# Side-chain changes in an antibody Fv modeled against Nocardioides SsgB

Target, sporulation-specific cell division protein SsgB from Nocardioides: MTQQPVPQQPMSQALSQELTLHCLDGRGRSLELAASFGYDPRDPYAVWITFPNPAGDVRWAMSRSTLRRGMTDPAGQGDLQAWPSIDEDGRAVVVLEFHSPDGRLVAQAHTDAVHQFLTRSLALVPAGTESDHLDLDGLVAALLGSAAQ

Starting Fv: VH: DVQLQESGPSLVKPSQTLSLTCSVTGDSVKRGAWSWIRKFPGNRLEYMGYVDSSGDTNYNPSLKSRISITRDTSKNQYYLDLNSVTTEDTATYYCANLFAGYWGQGTLVTVSA VL: DIVLTQSPATLSVTPGNSVSLSCRASQSVTSALHWYQQKSHESPRLLIKYAFILQSGIPSRFRGRGRGTRFRLSINSVETEDFGMYFCQQSAYLPYTFGGGTKLEIK

Backbone model:
């Protein structure tokens, strides 16, 4: 059996990009944390933000469209919000607010880094084409299997 | 130890241009977003605009045709020019970095014939 | 423009008592709401950033809370140096806007 060449796209299936977040605590201290922004075309509407932690990574899901809108206007509701701002050094940032029953986290990401990540995600799955990447046959099969039981 | 100091005329005639200087010590105007804020009689504060670290400006639309904010990084200063003033422009003018929380002491400018 | 309405306009308090100042936004400003103190003949001083983040050098008796359209600044056990004007300011939408202020005065 001869092995056919793998399509040129396998290296771009899932996207991961490390961004430095400037987190602000309630006592006014500033912390820099490395976070991983992730995008997987098989979950084409979502962006994942992962904070590494020795006790286990902390993950947040945000709508890609919410993050895109947050580059220019306040966006989001509930537990995750994004809006454009300026940091103390006068650089453009996207402010991300994470809200849980245990507390609130305000983090700033440089706009250029978020823009780069979003541009890369849009190269994988252009805006408006997300539904083309869903496995509809698998979804239907799962729904029909569930109903038969 | 960051200090901002406003300087310029305290009296300006109507129709003239109001020009103020903010001198910054303890930090560089190359970094930061440097704002002008004014406080009218009666304690109403108004954001006028800023110049950011890239040299790009944002102006309050209410002042857009009359305002200019510039900087001189070699002197570590930034400036306000407000054209065609009227008596309604009488206010205390502050330079500020709103995002870092630094403010000058303010300078009262009276517009009067 | 986002209108920030502060209430009350004046608040009289005996030192040692606690107070709460209100700021209401005409539409959601998320948590991009900041609090300033201005004493007579002094510059404004940033107390609270992003609704709840206490700034360096500000006493812990100051606390901020709220998000969206409703915000409060609390001062536990008011001290004589706390009297003066308090302003809220939003940075969610350009142009940035300030509230009309609350004067905290001795009773």
């Amino acid at each position: 059996m001869t092995q056919q060449p793998v399509p040129q796209q396998p290296m771009s299936q899932a996207l991961s990009q490390e961004l430095t977040l400037h987190c602000l605590d309630g006592r006014g201290r500033s912390l820099e944390l490395a976070a991983s922004f992730g995008y997987d075309p098989r979950d084409p509407y979502a962006v994942w933000i992962t904070f590494p932690n020795p006790a286990g990574d902390v993950r947040w899901a945000m709508s890609r469209s919410t993050l895109r809108r947050g580059m220019t206007d306040p966006a989001g509701q509930g537990d995750l919000q994004a809006w454009p701002s300026i940091d103390e050094d006068g650089r453009a940032v996207v402010v991300l607010e994470f809200h849980s029953p245990d507390g609130r986290l305000v983090a700033q990401a440089h706009t250029d880094a978020v823009h780069q990540f979003l541009t890369r995600s849009l190269a994988l799955v252009p805006a408006g084409t997300e539904s083309d990447h869903l496995d509809l046959d698998g979804l239907v099969a799962a729904l029909l299997g569930s109903a038969a039981q | 130890d960051v200090q901002l100091q406003e300087s310029g005329p305290s009296l300006v005639k109507p129709s003239q241009t109001l020009s103020l200087t903010c001198s910054v010590t303890g930090d560089s105007v190359k970094r930061g977003a440097w704002s002008w804020i004014r406080k009218f009689p009666g304690n109403r504060l108004e954001y006028m605009g800023y110049v950011d670290s890239s040299g790009d400006t944002n102006y309050n639309p209410s002042l857009k045709s009359r305002i200019s904010i510039t900087r001189d990084t070699s002197k570590n200063q930034y400036y306000l020019d407000l054209n065609s003033v009227t008596t309604e422009d009488t206010a205390t003018y502050y330079c500020a970095n709103l995002f870092a929380g630094y403010w000058g002491q303010g300078t009262l400018v009276t517009v009067s014939a | 423009d986002i209108v920030l309405t502060q209430s009350p306009a004046t608040l009289s308090v005996t030192p040692g008592n606690s107070v709460s100042l209100s700021c209401r936004a005409s539409q959601s400003v998320t948590s991009a709401l900041h609090w300033y103190q201005q004493k007579s003949h002094e510059s404004p001083r940033l107390l609270i950033k992003y609704a709840f983040i206490l700034q360096s050098g500000i006493p812990s008796r100051f606390r901020g809370r709220g998000r969206g359209t409703r915000f409060r600044l609390s001062i536990n056990s008011v001290e004589t140096e706390d009297f003066g004007m308090y302003f809220c300011q939003q940075s969610a939408y350009l142009p940035y806007t300030f509230g009309g202020g609350t004067k905290l005065e001795i009773k």

The modeled site comprised target strand segments around L24, W83, E97 and V106, and loops bearing G26, P74 and E88. The light chain (LC) covered most of it, while the heavy chain (HC) met target I86 to G90. Antibody residues carry an HC or LC prefix and are numbered sequentially along each chain; unprefixed residues belong to the target.

All structures and effects were computed, not measured. Each mutant was built on, and compared with, the best design up to that point (the parent).

## 1. HC Y50N, LC T30Y and LC I53V

Predicted affinity for this mutant declined steeply from the parent, and the changes were discarded. In the parent, HC Y50 grazed I86, LC T30 rested against Q81 and W83, and LC I53 lay on L24, D25 and V106. The mutant could not be placed reliably, and no single change could be blamed.

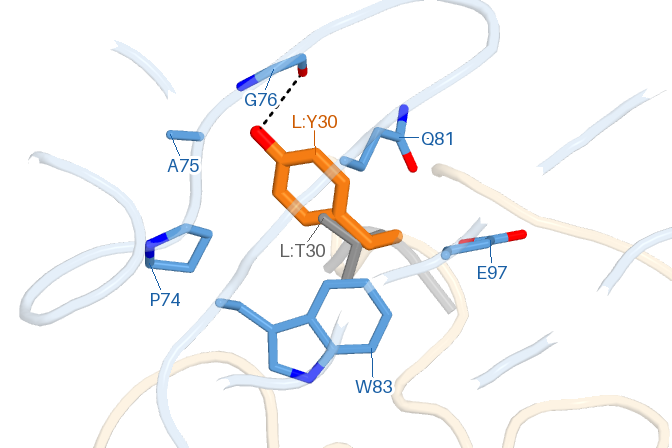
LC T30Y beside target P74, Q81 and W83, with the old side chain gray, the new one orange and target residues blue. The close-ups each come from a single predicted structure, whose polar contacts are dashed; the text counts only contacts that most of the models share.

## 2. LC I53Y

Computationally, the binder carrying LC I53Y bound very unfavorably compared with the parent, and it was dropped. The CDR-L2 isoleucine had contacted L24, D25 and V106. With tyrosine, no dependable binding mode emerged, so contacts could not explain the loss.

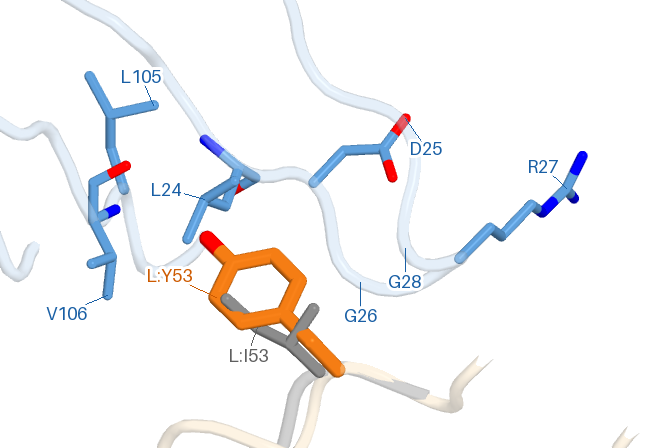
LC I53Y, overlaid on the parent's pose, near target L24, D25 and V106.

## 3. LC L54S

When LC L54S was modeled, the complex was greatly destabilized, and leucine was kept. This CDR-L2 residue had formed main-chain hydrogen bonds with G26 and G28; the mutant's position was uncertain. Serine offers the same backbone groups, so the loss may have reflected a need for a nonpolar side chain to support the loop.

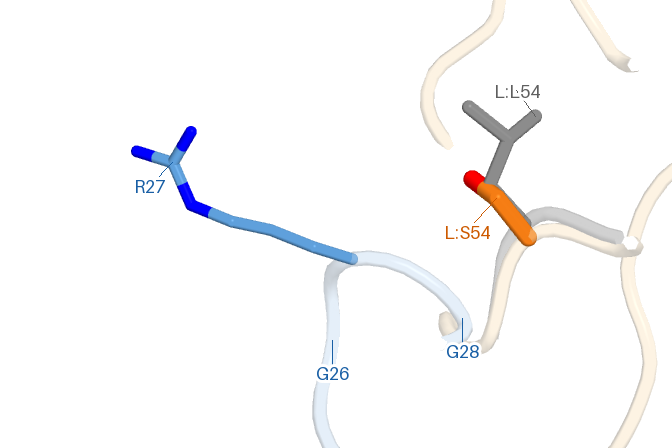
LC L54S near target G26, R27 and G28.

## 4. LC A92L

Against the parent, LC A92L was predicted to make a better binder, which became the new parent. In CDR-L3, alanine had scarcely reached P74, whereas leucine settled against both P74 and W83. Covering these nonpolar rings probably supplied the gain. A like-charge approach between LC R67 and R104 also disappeared.

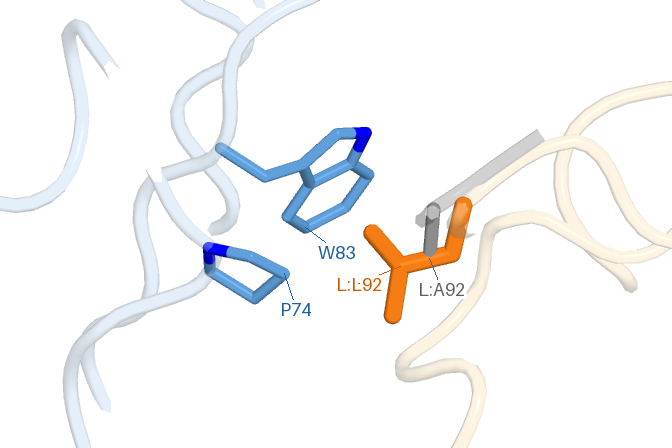
LC A92L with target P74 and W83.

## 5. HC S53P and LC S91T

This mutant was predicted to bind more strongly than the parent, and both changes were carried forward. In CDR-H2, proline replaced serine's hydrogen bond to the G90 backbone with close packing, and it may have stiffened the loop. LC position 91 made no lasting target contact with either side chain, while a contact with W83 shifted from LC A32 to LC S31. Neither change was tested alone.

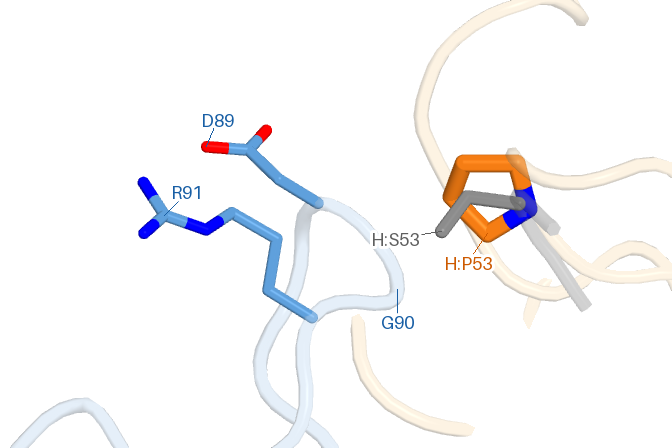
HC S53P near target D89, G90 and R91.

## 6. LC A32K, LC Y50W and LC A51Y

Predicted affinity was severely diminished in this mutant, and the parent stood. LC Y50 had lain against L24, W83, V95 and V106 and hydrogen-bonded to Q108, while LC A32 and LC A51 had only brushed W83 and R104, respectively. No trustworthy placement was obtained. Enlarging all three residues plausibly crowded the center of the interface.

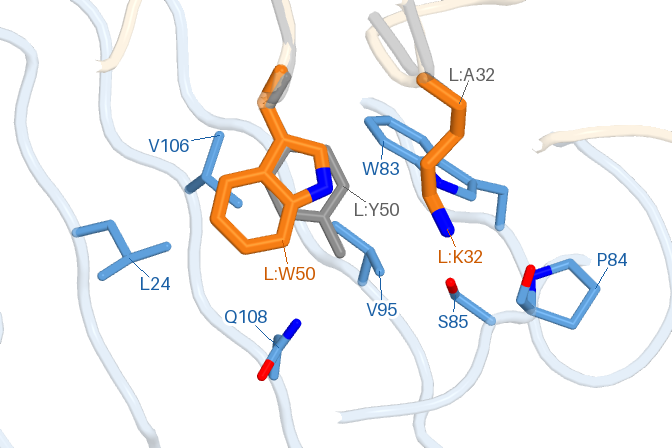
LC Y50W and LC A32K, overlaid on the parent's pose, near target L24, W83, V106 and Q108.

## 7. HC G32R

With HC G32R, computed affinity declined from the parent, so glycine remained. The CDR-H1 glycine had shared a main-chain hydrogen bond with D89. Arginine instead lay against D89 and formed a salt bridge, and the W83 contact moved back from LC S31 to LC A32. The charge pair apparently did not compensate for losing the close backbone approach that glycine allowed.

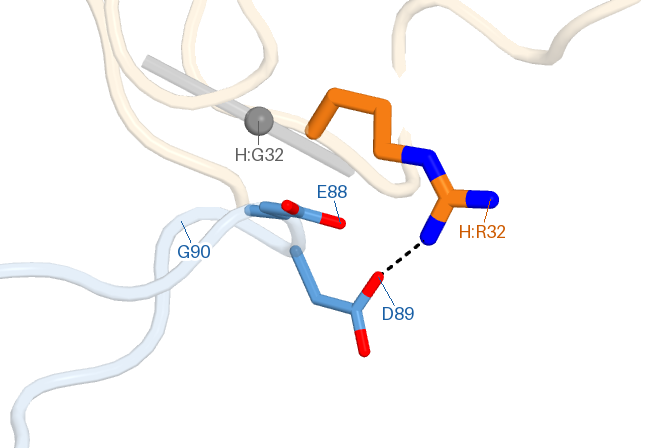
HC G32R with target E88, D89 and G90.

## 8. LC T30F, LC I53Y and LC Y93R

Computationally, this mutant bound favorably compared with the parent and replaced it. LC F30 preserved threonine's contacts with P74 and W83 and also reached A75 and Q81. LC Y53 covered L24, D25 and V106 as isoleucine had, adding a hydrogen bond to the V106 backbone. LC R93 stayed against P74 and gained a salt bridge with D73.

Nearby, LC K49 came to touch L24, while LC Y50 withdrew from L24 and V95. The gain could not be apportioned. LC I53Y alone had fared very poorly in mutant 2, so its effect seemed to depend on the surrounding sequence.

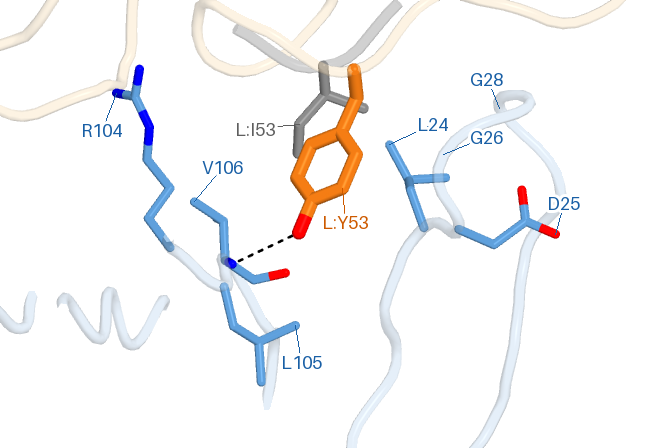
LC I53Y with target L24, D25 and V106.

## 9. LC S31R

When LC S31R was modeled, the complex was destabilized, and the change was not retained. The CDR-L1 serine had hydrogen-bonded to both E97 and R104. Arginine formed a salt bridge with E97 but brought its positive charge close to R104, and LC Y53 lost its bond to the V106 backbone. A small, neutral hydroxyl probably suited these oppositely charged neighbors better.

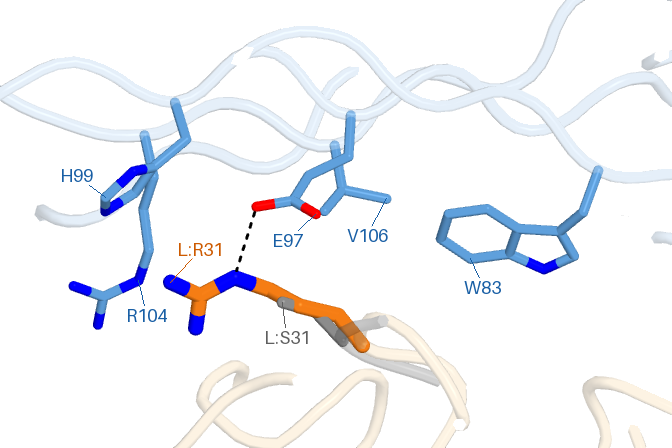
LC S31R with target E97, H99 and R104.

## 10. HC G32E and LC Y53I

Together, these changes were predicted to leave a poorer binder than the parent, and neither was kept. HC E32 gave up the main-chain bond to D89 and placed a carboxylate beside that acidic residue. Restoring LC I53 preserved contact with L24 and D25 but lost both the packing and the hydrogen bond at V106. Either change could have accounted for the decline.

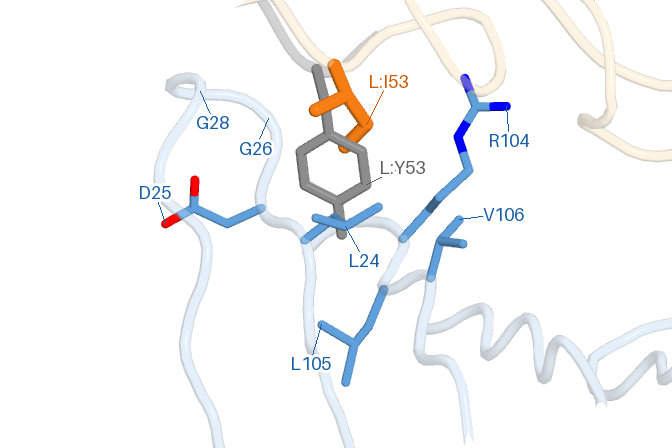
LC Y53I with target L24, D25 and V106.

## 11. LC A32G

The LC A32G mutant was predicted to bind about as strongly as the parent, which was retained. Alanine had rested against W83, whereas glycine only skimmed it. The methyl group apparently contributed little, perhaps because LC F30, LC Y50 and LC L92 also covered that ring.

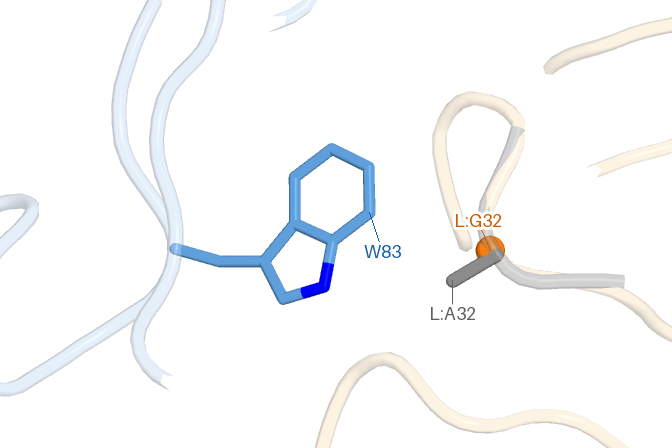
LC A32G with target W83.

## 12. HC N97R, HC F99Y and LC S31Y

Predicted affinity was diminished versus the parent, and this mutant was set aside. In CDR-H3, HC R97 replaced a marginal contact at E88 with a hydrogen bond to its backbone and a salt bridge to D89. However, HC Y99 lost phenylalanine's firm contact with I86, and HC A100 left E88.

LC Y31 kept the main-chain bond to E97, lay against E97, R104 and V106, and hydrogen-bonded to H99, but lacked serine's side-chain bonds to E97 and R104. The losses presumably outweighed the new contacts, although the individual effects were unresolved.

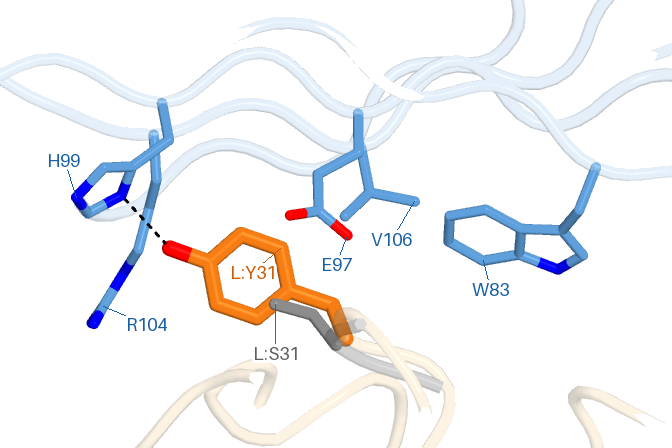
LC S31Y with target E97, H99, R104 and V106.

## 13. HC F99L and LC L54V

Computed affinity for this mutant showed no clear departure from the parent, which stayed in place. HC L99 contacted I86 as phenylalanine had, and LC V54 kept the main-chain bond to G28. New hydrogen bonds from HC N97 and LC S56 to the backbones of E88 and R27, respectively, brought no evident benefit. Both positions appeared to tolerate a smaller nonpolar residue.

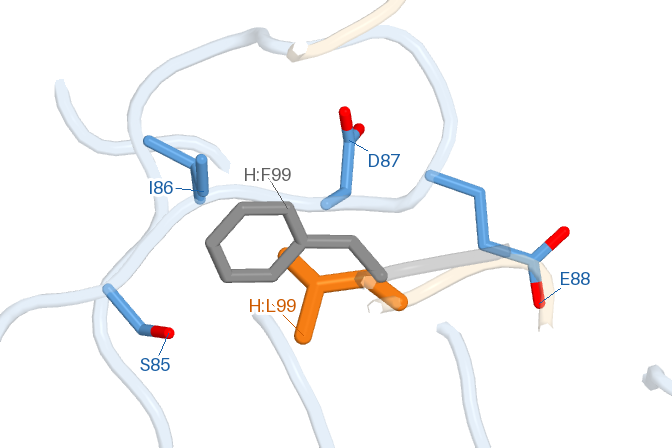
HC F99L near target S85, I86, D87 and E88.

## 14. LC L54V

Computationally, the binder carrying LC L54V alone bound comparably to the parent, and it was not adopted. Valine lost the main-chain bond to G28 and only lightly touched R27 and G28, while LC S56 bonded to the R27 backbone. Given the large loss with serine in mutant 3, nonpolar character seemed more important here than that particular bond.

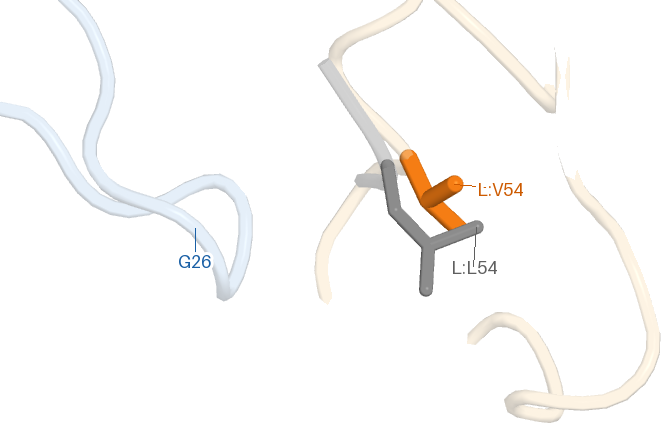
LC L54V near target G26.

## 15. HC G32D and LC S56G

When these changes were modeled, the complex was destabilized, and the parent was kept. HC D32 lost the main-chain bond to D89 and set like charges side by side. LC position 56 only grazed R27 and G28, before and after. HC G32D was the likelier cause, though it was not isolated: every mutant with a side chain there, basic or acidic, lost this bond and fared worse.

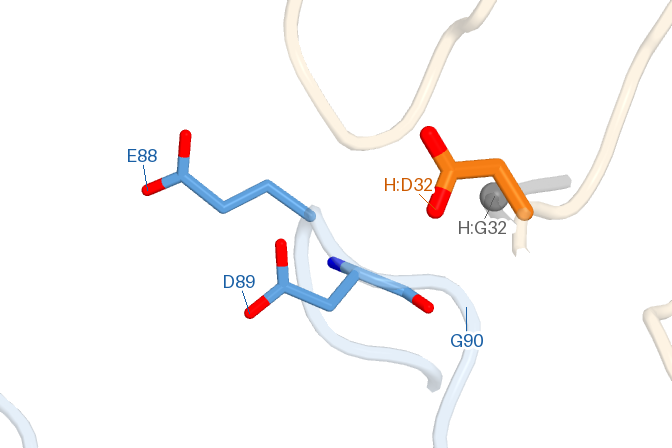
HC G32D with target E88, D89 and G90.

## Final design and preferences of the site

Mutant 8 was the best overall, with a confidently modeled interface and far better predicted binding than the starting Fv. It carried HC S53P and LC T30F, I53Y, S91T, A92L and Y93R.

Final Fv: VH: DVQLQESGPSLVKPSQTLSLTCSVTGDSVKRGAWSWIRKFPGNRLEYMGYVDPSGDTNYNPSLKSRISITRDTSKNQYYLDLNSVTTEDTATYYCANLFAGYWGQGTLVTVSA VL: DIVLTQSPATLSVTPGNSVSLSCRASQSVFSALHWYQQKSHESPRLLIKYAFYLQSGIPSRFRGRGRGTRFRLSINSVETEDFGMYFCQQTLRLPYTFGGGTKLEIK

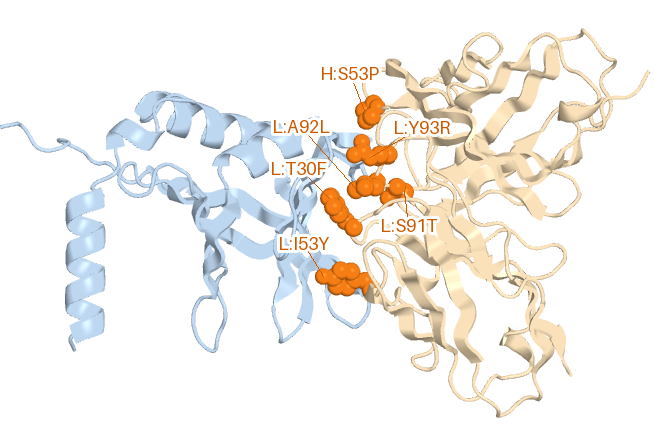
The whole final complex, with the target pale blue, the binder pale orange and side chains differing from the start as orange spheres.

The predictions favored nonpolar coverage of target P74 and W83, most clearly by LC L92. LC F30 extended that coverage and LC R93 paired with D73, although both were supported only in combination, as was HC P53 against G90. The surface around V106 was held by LC Y50, F52 and Y53, the last being favored only in the later sequence context. Nonpolar residues suited LC 54 and HC 99, and LC 32 accepted alanine or glycine.

At the charged parts of the site, the predictions favored a small hydroxyl at LC 31, between E97 and R104, and glycine at HC 32, against the D89 backbone, with LC K49 remaining paired to E88. They argued against charged side chains at HC 32, bulky ones at LC 31, serine at LC 54 and simultaneous enlargement of LC 32, 50 and 51. Added salt bridges did not improve predicted binding where they displaced existing hydrogen bonds.